# Side-chain replacements in a minibinder against a Nif11 domain/cupin domain protein

The target is a Nif11 domain/cupin domain protein, or possibly one domain of it, with this sequence: MTANFFTDFPTDAQNGASETFETVVAQPNVRIERIISTGQSSPPNFWYCQAQSEWVMVVQGCAGLQFDEQDDVLILRTGDFVNIPAQRKHRVAWTDSSGPTIWLAVHYGNIEKKGVF

Its site consists mostly of loops, next to a few strand residues. A 78-residue minibinder covers it with two helices, starting from this sequence: NTYFKNEEELREAVEEGYALRIRALNALWAYDQRNGETPLSQEVMERLRELQEMILRGEFPPEEMRRELEDLIRRLEQ

Binder helix 1 runs past target Ser18, Glu19, Phe21 and Glu33, while helix 2 follows the target loop from Pro43 to Ala51. All structures and effects described here come from a prediction model rather than measurement, and may not reflect real binding. Each design is made from the best one so far, called the reference, and compared with it.

## The binder's loops and helix faces

The T2N, G58A variant looks like a far worse binder than the starting reference in the prediction. Binder Thr2 has no stable target contact, Gly58 only grazes target Lys114, and the variant cannot be placed reliably. The contacts do not explain this, although the binder's loop may need glycine's backbone freedom.

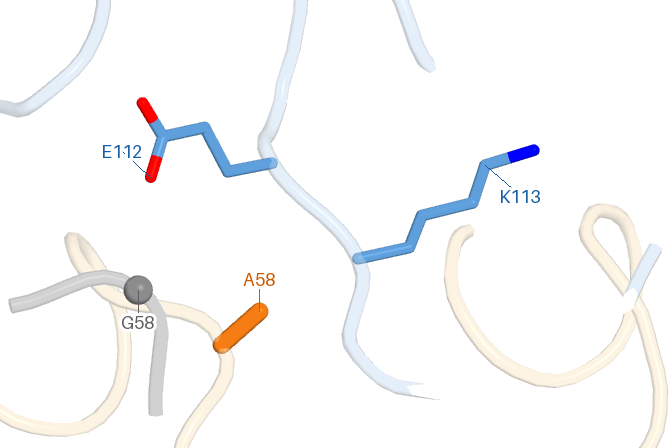
G58A is overlaid on the reference pose near target Glu112 and Lys113, with the old residue gray, the new one orange and the target's residues blue. The close-ups each come from a single predicted structure, whose polar contacts are dashed; some don't hold up in repeat predictions, and the text doesn't count them.

Predicted binding by the L10D, Q52W variant trails that of the reference by a wide margin. Binder Leu10 originally rests against target Lys113, and Gln52 hydrogen-bonds to the backbone of target Trp47 and Cys49. No dependable complex emerges. Tryptophan cannot reproduce the amide's paired bonds, but either replacement could be responsible.

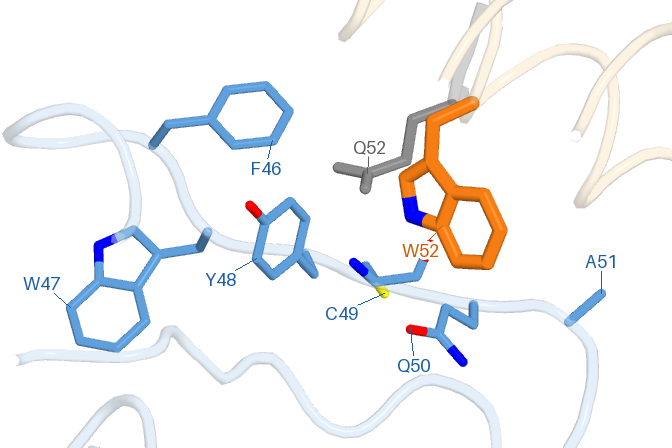
Q52W is overlaid on the reference pose beside target Phe46 through Ala51.

The helix 1 replacement I22R greatly strengthens predicted binding. Arginine keeps isoleucine's contact with target Phe21 and adds a salt bridge to Glu33, so a long chain with a positive tip appears to suit this aromatic and acidic patch. The binder shifts, and its Tyr18 moves from target Arg31 and Glu33 to Gln50 and Ala51. This design becomes the reference.

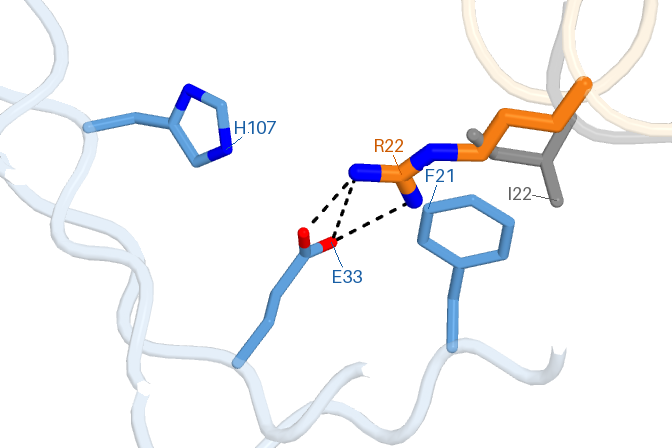
I22R is shown with target Phe21, Glu33 and His107.

The L25I, L28H variant is modelled as a much poorer binder than the reference. Binder Leu25 touches target Pro43, Phe46 and Tyr48, whereas isoleucine misses Tyr48. His28 lies more fully against target Pro43 than leucine did, and the pose shifts. Isoleucine's different branching may fit this surface poorly, though its effect is not isolated.

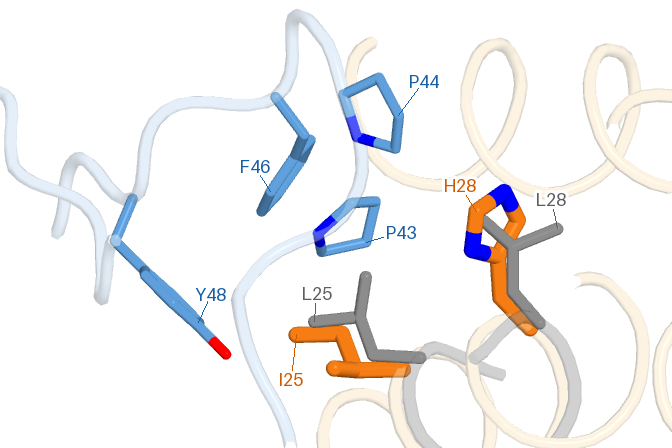
L25I and L28H are shown with target Pro43, Pro44, Phe46 and Tyr48.

Computed binding by the M45T, G58A variant falls far below that of the reference. Binder Met45 had rested on target Pro43, and the variant has no reliable placement. Both designs containing G58A share this result, which casts suspicion on it without proof.

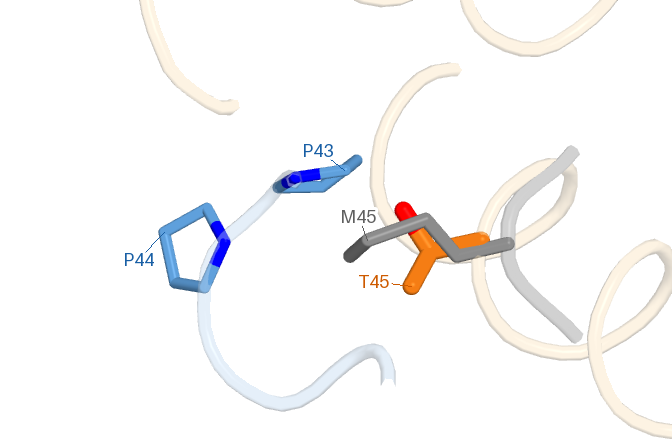
M45T is overlaid on the reference pose near target Pro43 and Pro44.

## Around target Glu19 and Phe46

Together, T2N and N26Q in the binder greatly weaken predicted binding. Position 2 makes no lasting contact either way. Gln26 keeps asparagine's hydrogen bond to the backbone of target Glu19 and its contact with Ser18, but loses the packing against Glu19.

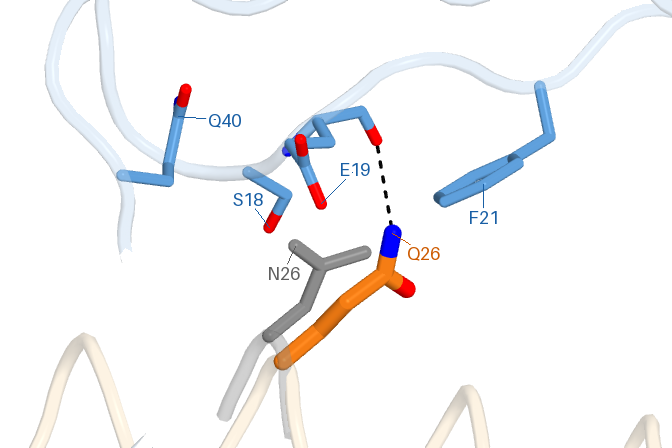
N26Q is shown with target Ser18, Glu19, Phe21 and Gln40.

The R49L variant looks neither better nor worse than the reference in the prediction, and is not retained. Leucine gives up arginine's hydrogen bond to the backbone of target Asn45 but stays against Phe46. That bond may be dispensable, or offset by new contacts of binder Tyr3 and Met45 with target Val116 and Phe46, respectively.

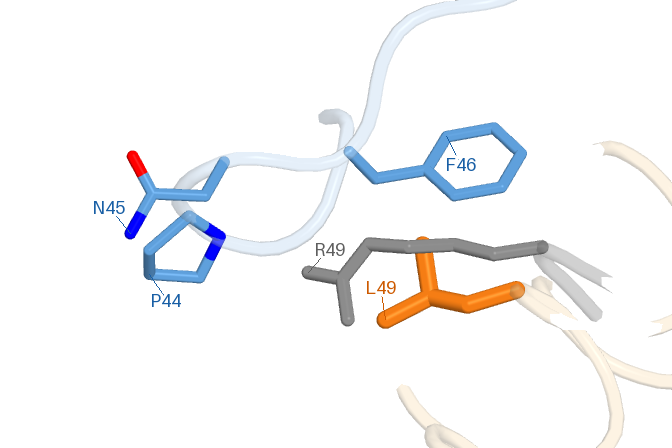
R49L is shown with target Pro44, Asn45 and Phe46.

Binding by the R22W, R57D variant is expected to lag far behind that of the reference. Tryptophan cannot form the salt bridge from binder Arg22 to target Glu33, while binder Arg57 had only brushed target Lys114. The lost bridge is a plausible cause, but there is no trustworthy pose to examine.

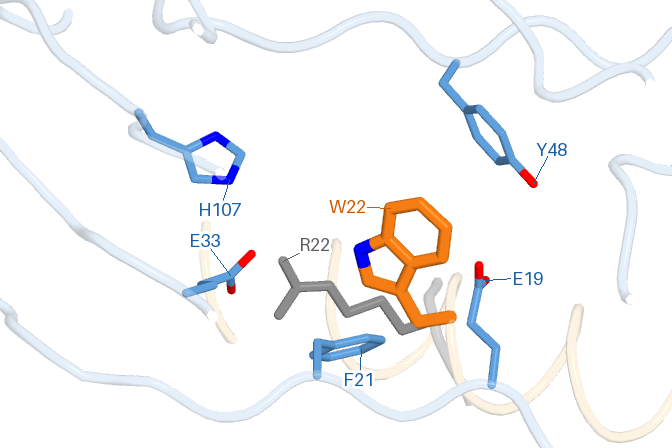
R22W is shown with target Glu19, Phe21, Glu33, Tyr48 and His107.

On its own, N26Q in the binder weakens predicted binding. The hydrogen bond to target Glu19 survives, but packing moves from Ser18 and Glu19 to Phe21, suggesting that the longer amide fits this loop less well. The loss is smaller than with T2N included, so T2N may carry a cost that its contacts do not reveal.

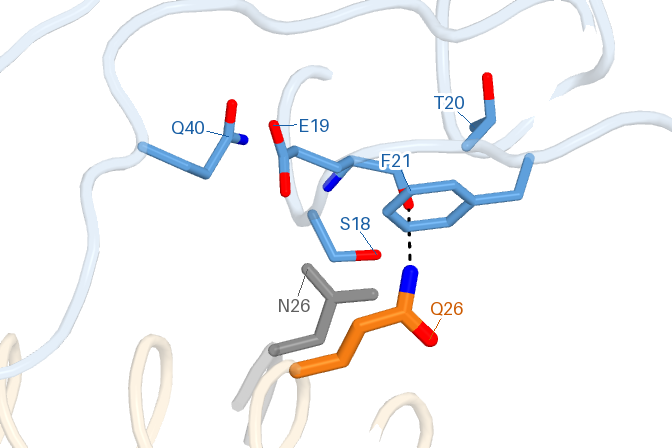
N26Q is shown with target Ser18 through Phe21 and Gln40.

The R21L, R49Q variant is modelled as a better binder than the reference, and both replacements are carried forward. Leu21 keeps arginine's contacts with target Phe46 and Tyr48 while dropping those with Gln50. Gln49 stays on target Phe46 without the Asn45 bond, and binder Tyr18 gains a hydrogen bond to the backbone of target Cys49. This aromatic surface may prefer uncharged neighbors, although neither replacement can be credited alone.

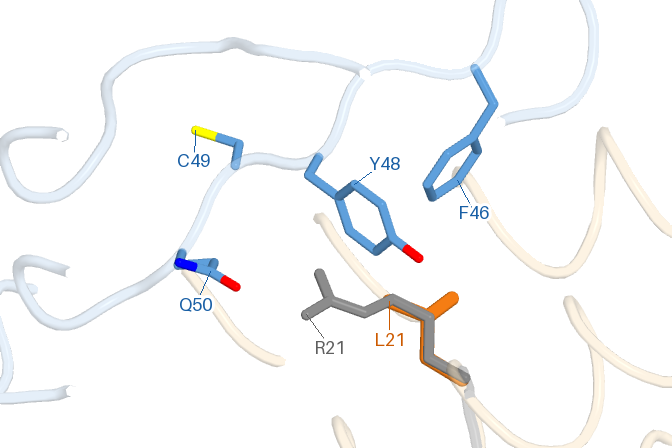
R21L is shown with target Phe46, Tyr48, Cys49 and Gln50.

Predicted binding by the E37I, Q49F variant trails that of the new reference. Binder loop position 37 has no persistent target contact before or after, and Phe49 meets target Phe46 as glutamine did. The contacts leave the decline unexplained.

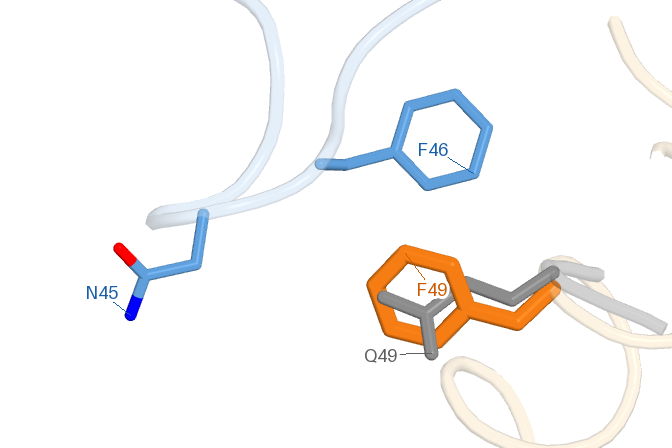
Q49F is shown with target Asn45 and Phe46.

## The Cys49 region of the target and the edges of the site

The helix 2 replacements M45T and L56Y strengthen predicted binding, and both enter the reference. Tyr56 keeps leucine's packing along target Cys49, Gln50 and Ala51, and trades contact with Lys114 for packing and a hydrogen bond with Gln87. Thr45 loses target Pro43 but retains Phe46, and binder Gln49 gains a bond to the backbone of target Trp47. Tyrosine's reach and hydroxyl plausibly help, and M45T is at least tolerated here.

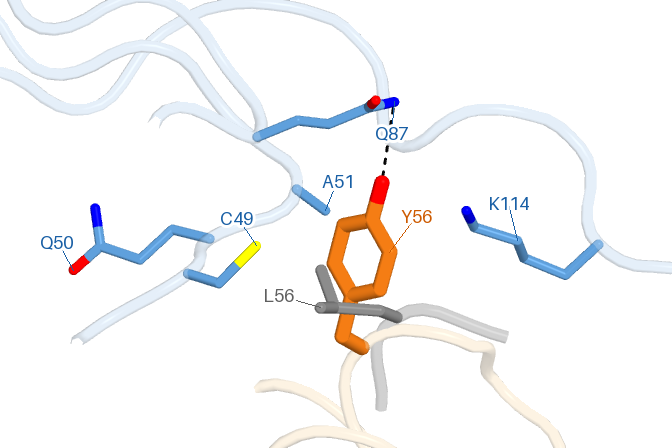
L56Y is shown with target Cys49, Gln50, Ala51, Gln87 and Lys114.

The R11Q, Y56L variant looks like a worse binder than the reference in the prediction. Gln11 adds a hydrogen bond to the backbone of target Pro28 but loses arginine's contact with Ile111. Leu56 no longer reaches target Gln87. This agrees with a contribution from tyrosine, though again two positions change together.

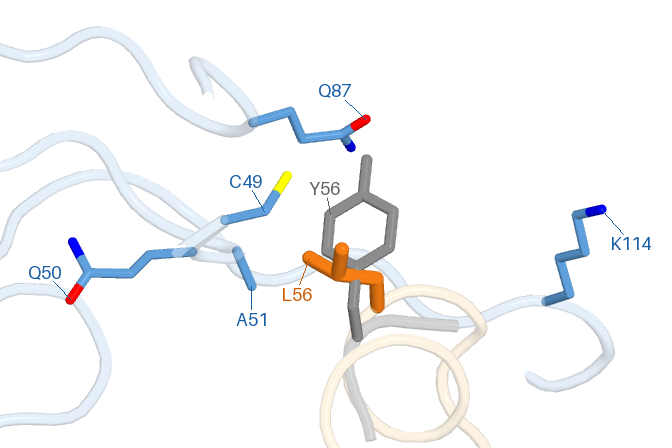
Y56L is shown with target Cys49, Gln50, Ala51, Gln87 and Lys114.

Computed binding by the Q52I variant falls far short of that of the reference. Isoleucine touches target Phe46 and Tyr48 but cannot make glutamine's hydrogen bonds to the backbone of Trp47 and Cys49. The binder shifts, and its Glu15 loses a salt bridge to target Arg31. The amide, which can both donate and accept hydrogen bonds, probably holds helix 2 in register with this loop.

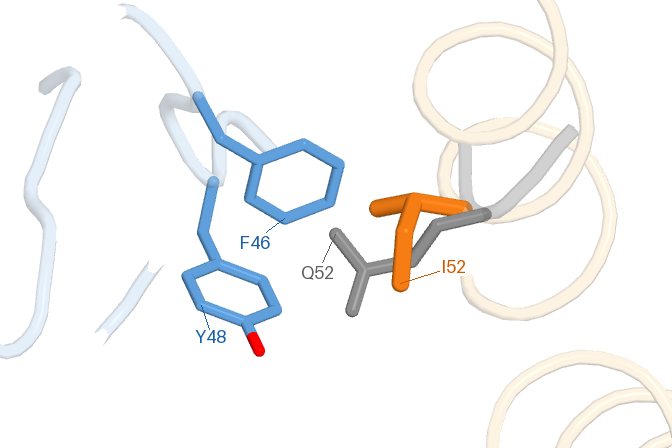
Q52I is shown near target Phe46 and Tyr48, with the reference binder overlaid on the new pose.

The helix 1 replacement L28W leaves predicted binding about as it is, so leucine stays. Tryptophan extends the contact from target Pro43 to Pro44 as well, while binder Thr45 loses target Phe46. The position seems to have room for bulk without a net gain from it.

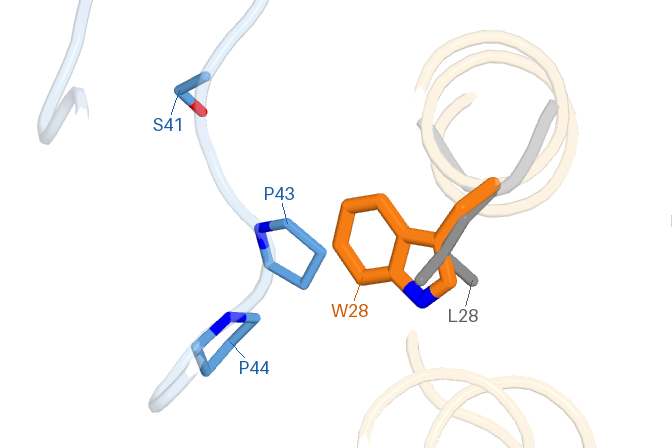
L28W is shown with target Ser41, Pro43 and Pro44.

The N26E variant is modelled as a far worse binder than the reference. Glutamate preserves the packing on target Ser18 and Glu19 and the backbone hydrogen bond, but brings a negative charge close to Glu19. Repulsion probably adds to the cost of extra length suggested by N26Q.

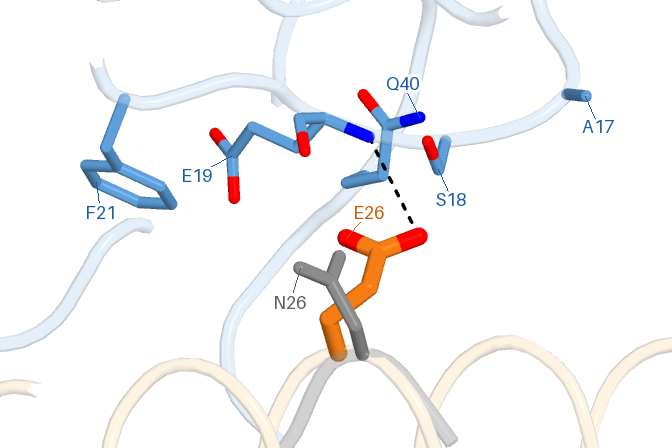
N26E is shown with target Ala17, Ser18, Glu19, Phe21 and Gln40.

## The whole interface

The best design carries R21L, I22R, M45T, R49Q and L56Y. Its interface is modelled with confidence, and it is predicted to bind far better than the start.

Its sequence is: NTYFKNEEELREAVEEGYALLRRALNALWAYDQRNGETPLSQEVTERLQELQEMIYRGEFPPEEMRRELEDLIRRLEQ

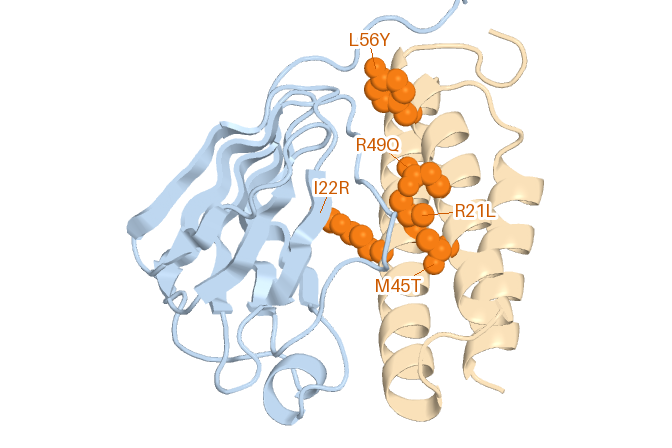
The final complex is shown with the target pale blue, the binder pale orange and the side chains that differ from the start as orange spheres.

The predictions most clearly favor three polar binder residues, each tested by a single replacement. Arg22 lies on target Phe21 and pairs with Glu33. Gln52 bonds to the backbone of target Trp47 and Cys49, and the short, neutral Asn26 fits against target Ser18 and Glu19.

Paired replacements give less direct support for leucines at binder positions 21 and 25 over target Tyr48, glutamine at 49 beside target Phe46, and tyrosine at 56 reaching target Gln87. Binder positions 28 and 45 appear more permissive.

The predictions disfavor a hydrophobic residue in place of binder Arg22 or Gln52, and a longer or acidic side chain at 26. More tentatively, they favor leaving the binder's Thr2 and Gly58 unchanged, even though these loop residues make little contact with the target.